The binder covered a patch of helix, strand and loop on an archaeal dihydroneopterin aldolase, where small and nonpolar side chains lay among polar and charged ones. Every structure and outcome here came from computational prediction, and none was measured in an experiment.

Target sequence: MTKDPTRAHFAGTDRDRAAFEAGIKLGSILHQFVGAPLTADTAGALERAIEAGTRVQPLVEAVRVRIDRGRLRTRGPYAYATVSEDLLDAEVTVRVGRARAVGVLRYVAELDYPLMYLKDITGGPAKD

Starting 72-residue minibinder: GNFNFDLDALSPETVLYLFLSQKKLKEEGYDVPYESFEKFAKILQEKEEKGEKLSFEETYEKYKKLVEEENQ

The predicted pose of the binder on its target:
Amino acid sequence: MTKDPTRAHFAGTDRDRAAFEAGIKLGSILHQFVGAPLTADTAGALERAIEAGTRVQPLVEAVRVRIDRGRLRTRGPYAYATVSEDLLDAEVTVRVGRARAVGVLRYVAELDYPLMYLKDITGGPAKD
Amino acid sequence: GNFNFDLDALSPETVLYLFLSQKKLKEEGYDVPYESFEKFAKILQEKEEKGEKLSFEETYEKYKKLVEEENQ
């Protein structure tokens, strides 16, 4: 993998960038896949596709995506559903130098909201 | 399930390109019904069975052509 040519454009610390990049990756997953056609039988293939596409992006160390099959509602003559915000559960780990951020996209039922948040952020310089 | 094609037979990269191409076509204003998605997925499955791998651009262009023909 070639060195990231955009590094010089980023202000702040490696921890700041790791947090920012985790948010970008989560937002991308949500926006790219909401509306995608889906059945219980095809959800696994979509999970793997999202993980593969995310894993190859710069700074991504790990990704796990799950689609809640229990909430699928089919419509129309072909008995398929579509991905909605409440079906996606994703966890993305980003590493920038020694800094590591873990971002989560998760539907929180008591909030009725697909929350994106930092689960963890560690390592890297404390301040510059 | 209800599909007579198998997305698990496609590589994750090809499945990704299928979904991204559909989204791009919808964003560009094309009518991309589920029937077109299913038909194109079958075409991709047949191509992969023959050892043919498409780039994203090739996938998008072929899907676009299918959709254009069906919208006429």

In the starting model, the binder's first helix laid V15, L16, F19 and L20 across a largely nonpolar surface that included target F33, A36, P37, L46 and A49. Binder K23 hydrogen-bonded to the backbone of target H31. In the binder's opening loop, F3 and L7 rested on target T42, and D8 formed a salt bridge with target R48. The second helix reached target P37, Y78 and Y80.

After F19V+Y34M, the predicted affinity for the target was higher. In the first helix, F19 had lain against target A36, P37 and L46, whereas the smaller valine met target F33. In the second helix, methionine kept the tyrosine's contacts with target P37 and Y80 and gave up Y78. Shedding aromatic bulk may have let the helices settle more comfortably, though this mutant could not separate the two mutations. Both were carried forward.

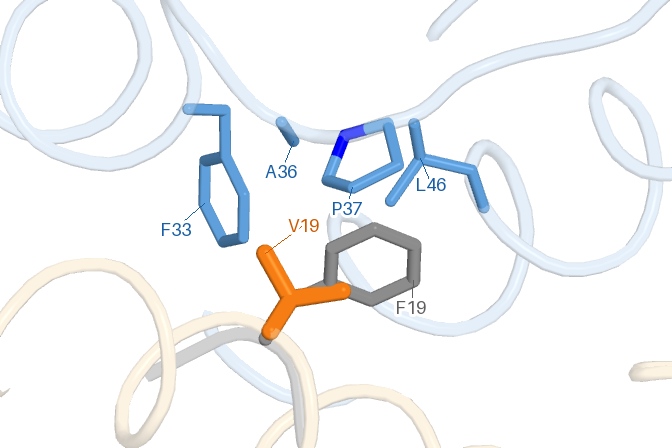
F19V is shown beside target F33, A36, P37 and L46, with the old side chain gray, the new one orange and the target's residues blue. The close-ups each come from a single predicted structure, whose polar contacts are dashed; a bond that most other predictions lack is treated as absent in the text.

When the binder underwent Q22Y+S36I, its complex was predicted to form far less readily. Q22, in the first helix, had rested on target P37, while S36, in the second, had no lasting contact. The mutant could not be placed reliably on the target, so crowding by the tyrosine ring was only a possibility. Neither mutation was kept.

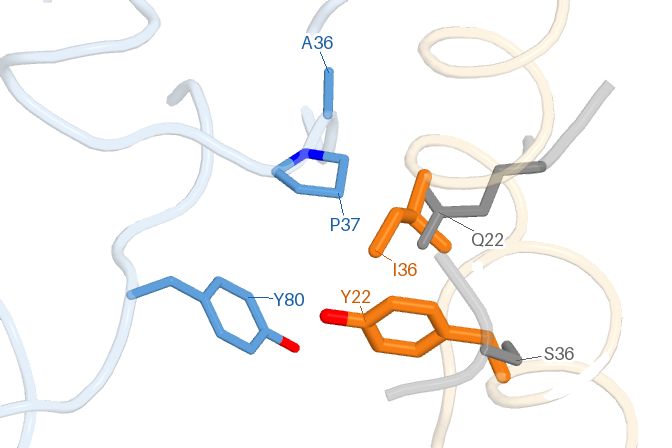
Q22Y+S36I is laid onto the earlier design's pose, near target A36, P37 and Y80.

The D31P mutant was set against the best design so far, and its computed binding was about the same. This binder loop position made no steady contact as either aspartate or proline. Removing the charge and restricting the backbone seemed to matter little here, and the mutant was set aside.

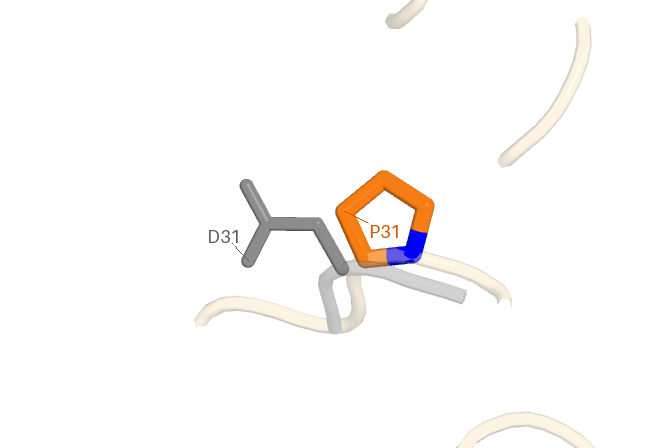
D31P is shown with no target residue close enough to be drawn.

With the binder carrying L7H+K23N, its predicted affinity fell steeply. Loop residue L7 had leaned on target T42, and K23 had bonded to the backbone of target H31 while lying along Q32. No dependable arrangement emerged for the mutant. Histidine is more polar than leucine, and asparagine has much less reach than lysine, so either could have been responsible. Both were dropped.

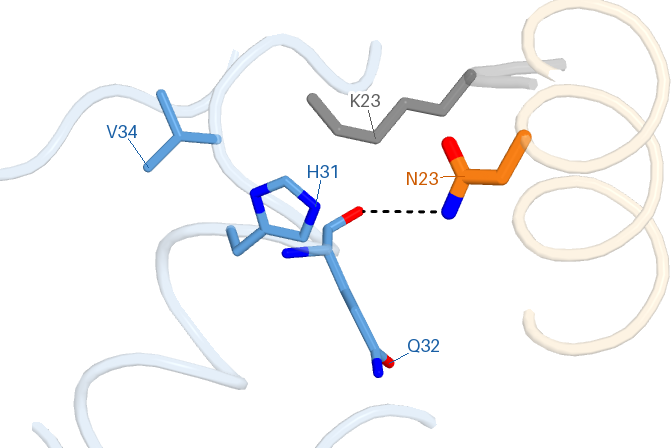
K23N is shown with target H31, Q32 and V34.

After Q22I, the binder was expected to bind far more loosely. Glutamine had touched target P37, but with isoleucine the binder's placement became uncertain. Isoleucine branches close to the backbone and has no side-chain hydrogen bonds, but there were no trustworthy new contacts to show whether either property mattered in this design. Q22 stayed.

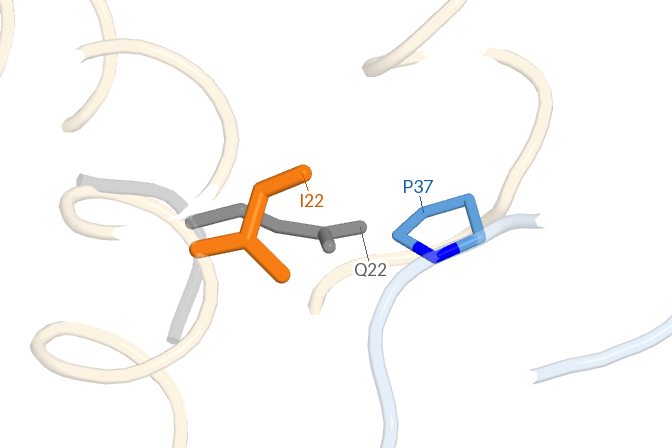
Q22I is shown next to target P37.

L7S+D8F+F37W against the target: strongly unfavorable in the prediction. L7 had contacted target T42, D8 had paired with target R48, and F37, in the second helix, had sat on target P37. Phenylalanine cannot form a salt bridge, serine offers little nonpolar surface, and tryptophan needs extra room. Without a reliable model of the complex these costs could not be told apart, and the mutant was discarded.

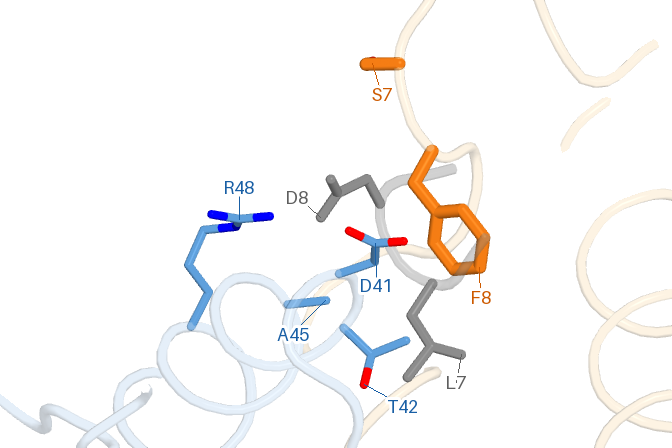
L7S+D8F is laid onto the earlier design's pose, beside target D41, T42, A45 and R48.

After L20F, the computed affinity was lower. The ring touched target Q32 and F33 just as leucine had, but elsewhere in the first helix P12 lost target R48, and K23 no longer lay against target Q32. The larger side chain may have nudged the helix without finding a new partner. Leucine was retained.

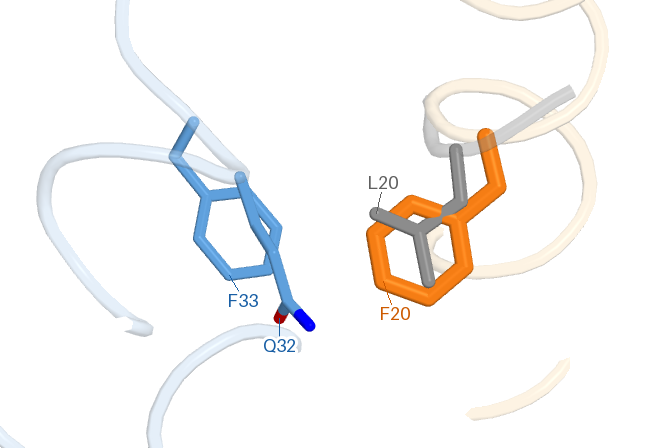
L20F is shown against target Q32 and F33.

With L7F+F37L, the complex was predicted to form less readily. Each position kept its target partner, T42 and P37 respectively. Binder V19 moved from target F33 to P37 and L46, and binder K23 gained a hydrogen bond to the backbone of target Q32, which binder L20 stopped touching. This mixed exchange did not clearly explain the decline, and the pair was not kept.

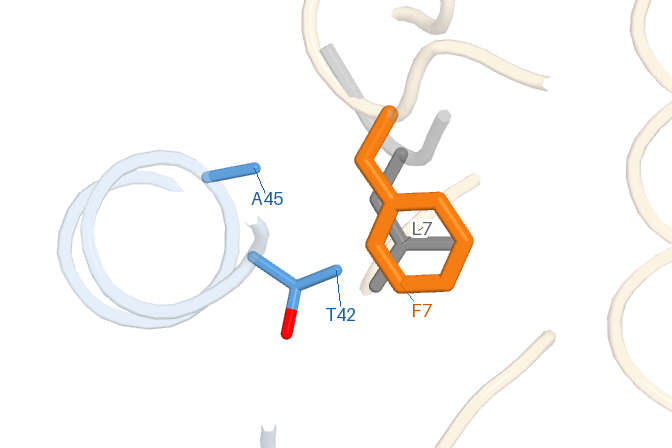
L7F is shown with target T42 and A45.

Set against the best design so far, D8N+L16I+Q22F was inferior in modelled binding. Asparagine reduced the salt bridge with target R48 to a hydrogen bond, I16 kept target F33 and A49 but lost G53, and F22 stayed on target P37. Binder P12 also shifted from target R48 to A49 and A52, and binder L20 left target F33. Weaker charge pairing or poorer helix packing could have accounted for the result, and none of the three was kept.

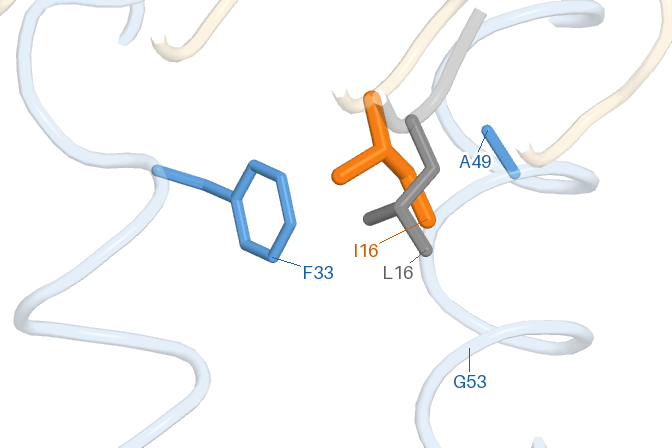
L16I is shown among target F33, A49 and G53.

When the binder carried N2W+F3I+L16A, its expected affinity dropped sharply. In the opening loop, N2 had grazed target Y78, and F3 had lain against target T39, Y78 and Y80. Binder L16 had covered target F33, A49 and G53. The mutant found no convincing position and was rejected. Lost nonpolar surface at positions 3 and 16 was a plausible cause, as was the bulky tryptophan.

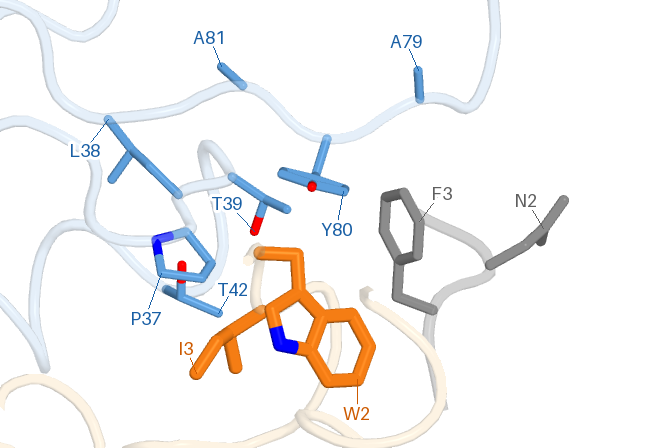
N2W+F3I is laid onto the earlier design's pose, near target residues including P37, T39, T42 and Y80.

After G1D+L16I+L20Q, the binder was predicted to hold much more loosely. The backbone hydrogen bond from G1 to target D41 disappeared, I16 retained only target A49, and Q20 merely brushed target Q32. Neither helix position now covered target F33, which suggested that this ring was better served by the leucines, although G1D may also have contributed. The mutant was dropped.

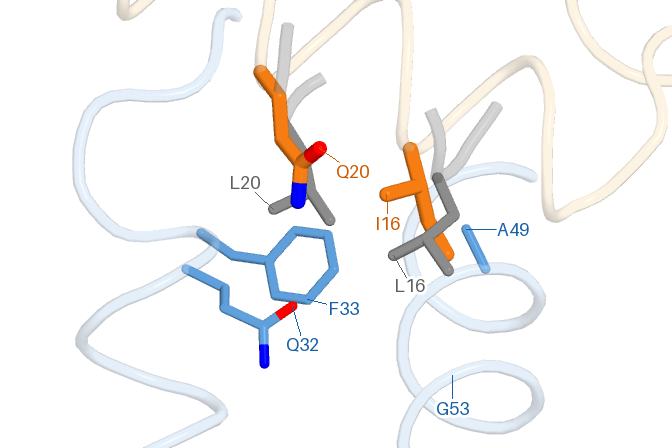
L16I+L20Q is shown with target Q32, F33, A49 and G53.

K23R against the target: no appreciable predicted effect. Arginine preserved the hydrogen bond to the backbone of target H31 and the contact with Q32, and added hydrogen bonding and packing with H31. Either long, positively charged side chain apparently served, and the extra contacts brought no evident benefit. Lysine stayed.

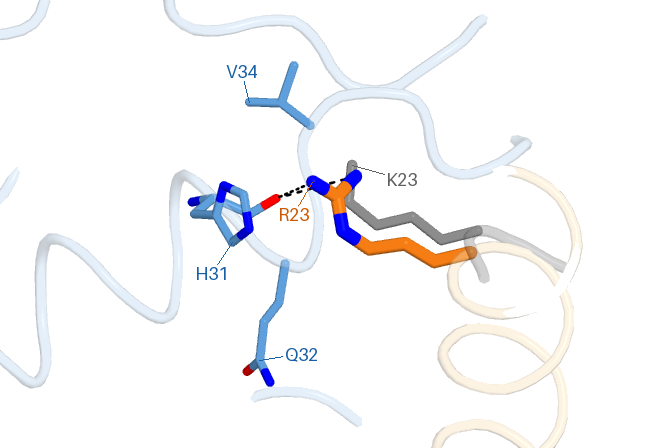
K23R is shown beside target H31, Q32 and V34.

After T14N+K26V+D31P, the predicted affinity was higher. In the first helix, K26 had skimmed target G35, while valine skimmed target Y80. Positions 14 and 31 had no steady contact before or after. The binder as a whole shifted, bringing L7 onto target A45 and moving P12 from target R48 to A49 and A52, while V19 left target F33 and L20 left target Q32. The gain may have come from this reseating. D31P alone had been neutral, which pointed to the other mutations or to the combination. All three were carried forward.

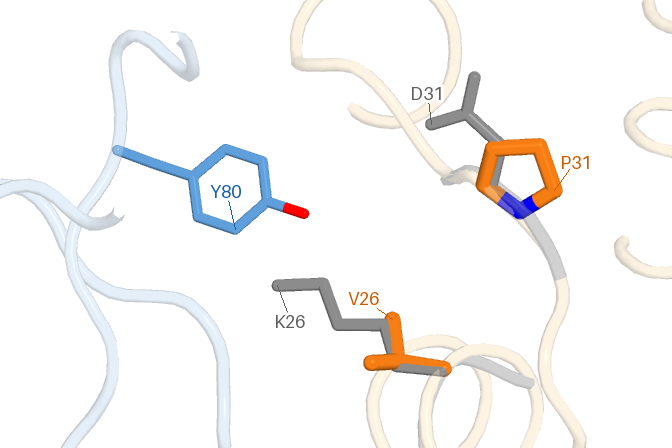
K26V+D31P is shown near target Y80, with the old binder laid onto the new pose.

When the binder underwent N2K, its complex was expected to form more readily. Both side chains only grazed target D41, but neighboring binder F3 gained a backbone hydrogen bond to that residue, and binder M34 reached target T39. A positive charge near the aspartate may have drawn the loop into place without a stable salt bridge. This became the best design so far.

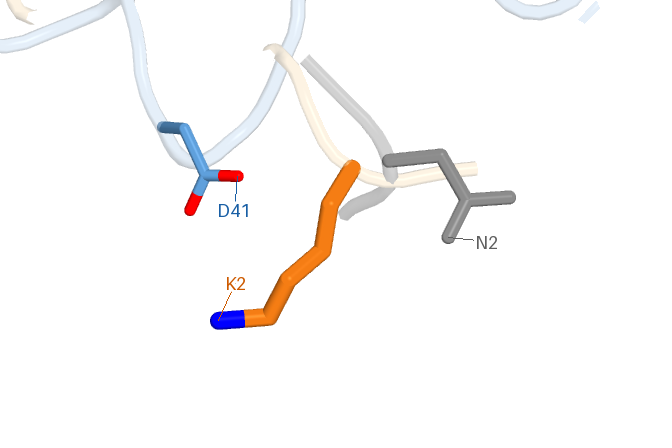
N2K is shown near target D41.

The F3H+V32F mutant was compared with that design, and its predicted binding was far inferior. F3 had bonded through its backbone to target D41 and rested on T42, while histidine scarcely reached D41. In the loop between the helices, F32 lay against target P37 and Y80 but lacked valine's backbone hydrogen bond to Y80. Binder Q22 lost its hydrogen bond to target Y80 too. The new packing apparently could not repay these losses, and both mutations were discarded.

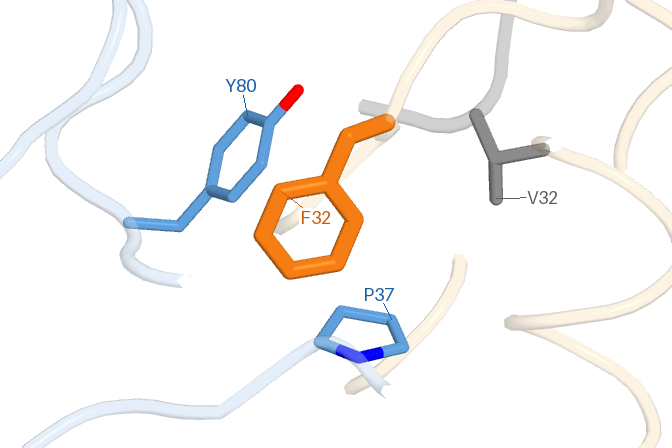
V32F is shown with target P37 and Y80.

With the binder carrying L7F+M34I, its computed affinity fell a long way. F7 kept target T42 but lost A45, and I34 kept target A79 and Y80 but lost T39. Gains elsewhere, including binder F3 on target T39 and binder V15 on target A45, did not compensate. A rigid ring and a shorter, branched chain may each have fitted less well, and neither was adopted.

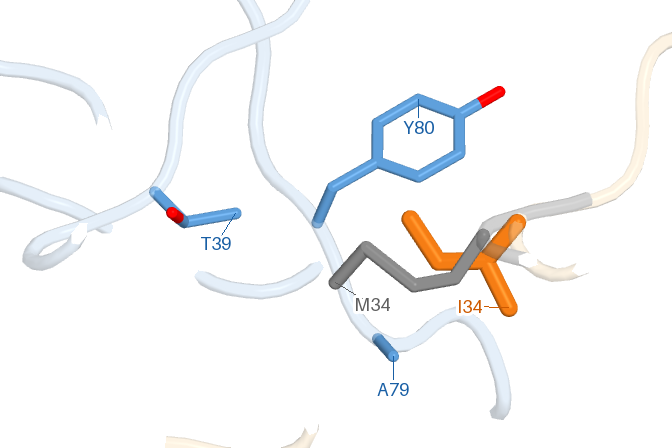
M34I is shown with target T39, A79 and Y80.

After M34Y, the binder was modelled as binding far more loosely. Restoring the starting tyrosine kept target Y80 but gave up T39 and A79, and binder F3 lost its hold on target D41 and T42. This single mutation isolated the value of methionine in this design. Its slender, flexible chain probably fitted where a ring could not without disturbing the opening loop. M34 stayed.

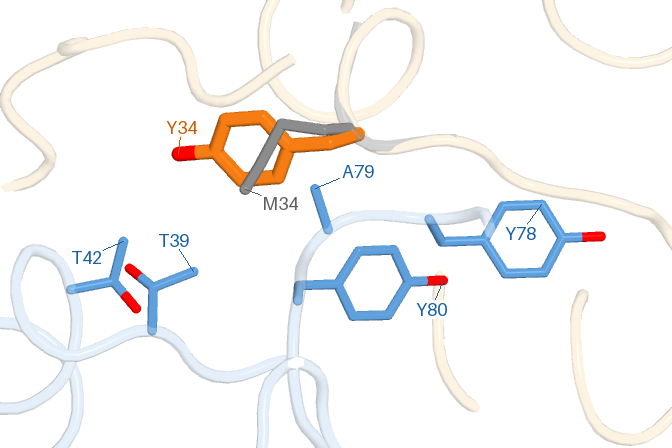
M34Y is shown among target T39, T42, Y78, A79 and Y80.

D8K+M34S against the target: predicted to be very unfavorable. Lysine replaced the salt bridge to target R48 with a glancing contact between like charges. Serine lost target T39 and only brushed Y78, A79 and Y80, and binder F3 again let go of target D41 and T42. Charge repulsion and an underfilled space at position 34 were both reasonable explanations. The pair was rejected.

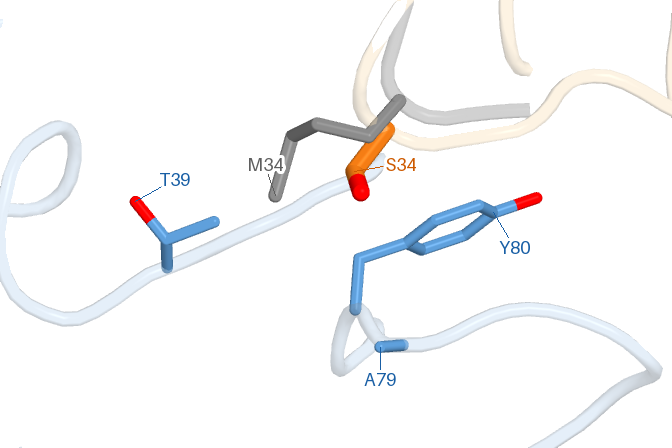
M34S is shown with target T39, A79 and Y80.

After Q22I, made this time on the design carrying N2K, the predicted affinity was higher. Isoleucine stayed on target P37 and gave up glutamine's hydrogen bond to Y80, while binder F37 gained packing on target Y80 and binder F3 on target D41. The same mutation had been strongly unfavorable before T14N+K26V+D31P and N2K. The intervening shift in pose may have made room for a branched, nonpolar side chain beside the proline. Q22I was kept.

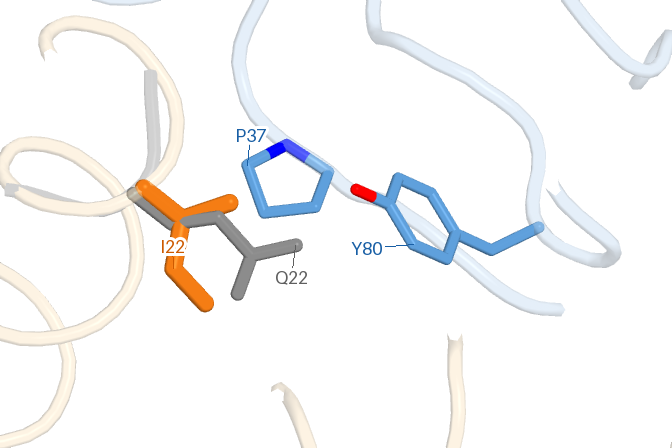
Q22I is shown beside target P37 and Y80.

The best design overall carried N2K+T14N+F19V+Q22I+K26V+D31P+Y34M. It was predicted to bind far better than the starting design, with a confidently modelled interface.

Final sequence: GKFNFDLDALSPENVLYLVLSIKKLVEEGYPVPMESFEKFAKILQEKEEKGEKLSFEETYEKYKKLVEEENQ

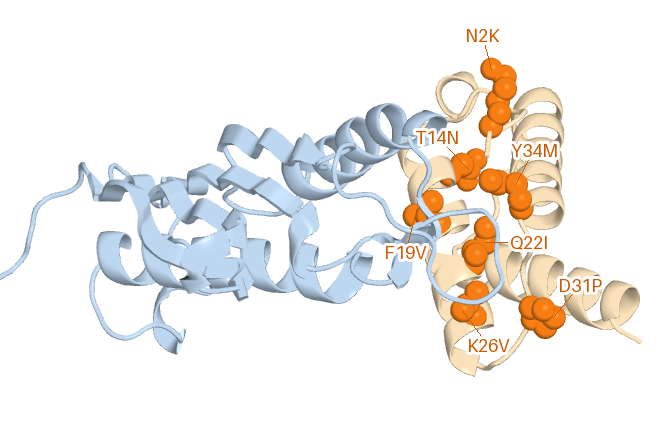
The whole final complex is shown with the target pale blue, the binder pale orange and the side chains that differ from the start as orange spheres.

The predictions favored a first helix with aliphatic side chains of moderate size: V15 and L16 on target A49, L16 and L20 on target F33, and V19 on target A36, P37 and L46. Isoleucine at binder position 22 suited target P37 only in the later design. Position 23 accepted lysine or arginine, both long enough to hydrogen-bond to the target backbone at H31. Around target Y78 to Y80, the favored design used V26, P31 and F37 for packing and the backbone of V32 for hydrogen bonds, with a flexible methionine at 34 spanning target T39, A79 and Y80. In the opening loop, it placed a positive charge at 2 near target D41, nonpolar F3 and L7 on target T42, and an acid at 8 opposite target R48.

The clearest things to avoid, each tested alone, were phenylalanine at binder position 20 and tyrosine at 34. Replacing F3, L7, D8, L16 or F37, shortening K23 or M34, and putting a ring at 22 or 32 were also disfavored, though only in combination with other mutations. Overall, the predictions favored side chains that fitted the current pose over those that simply added bulk or contacts.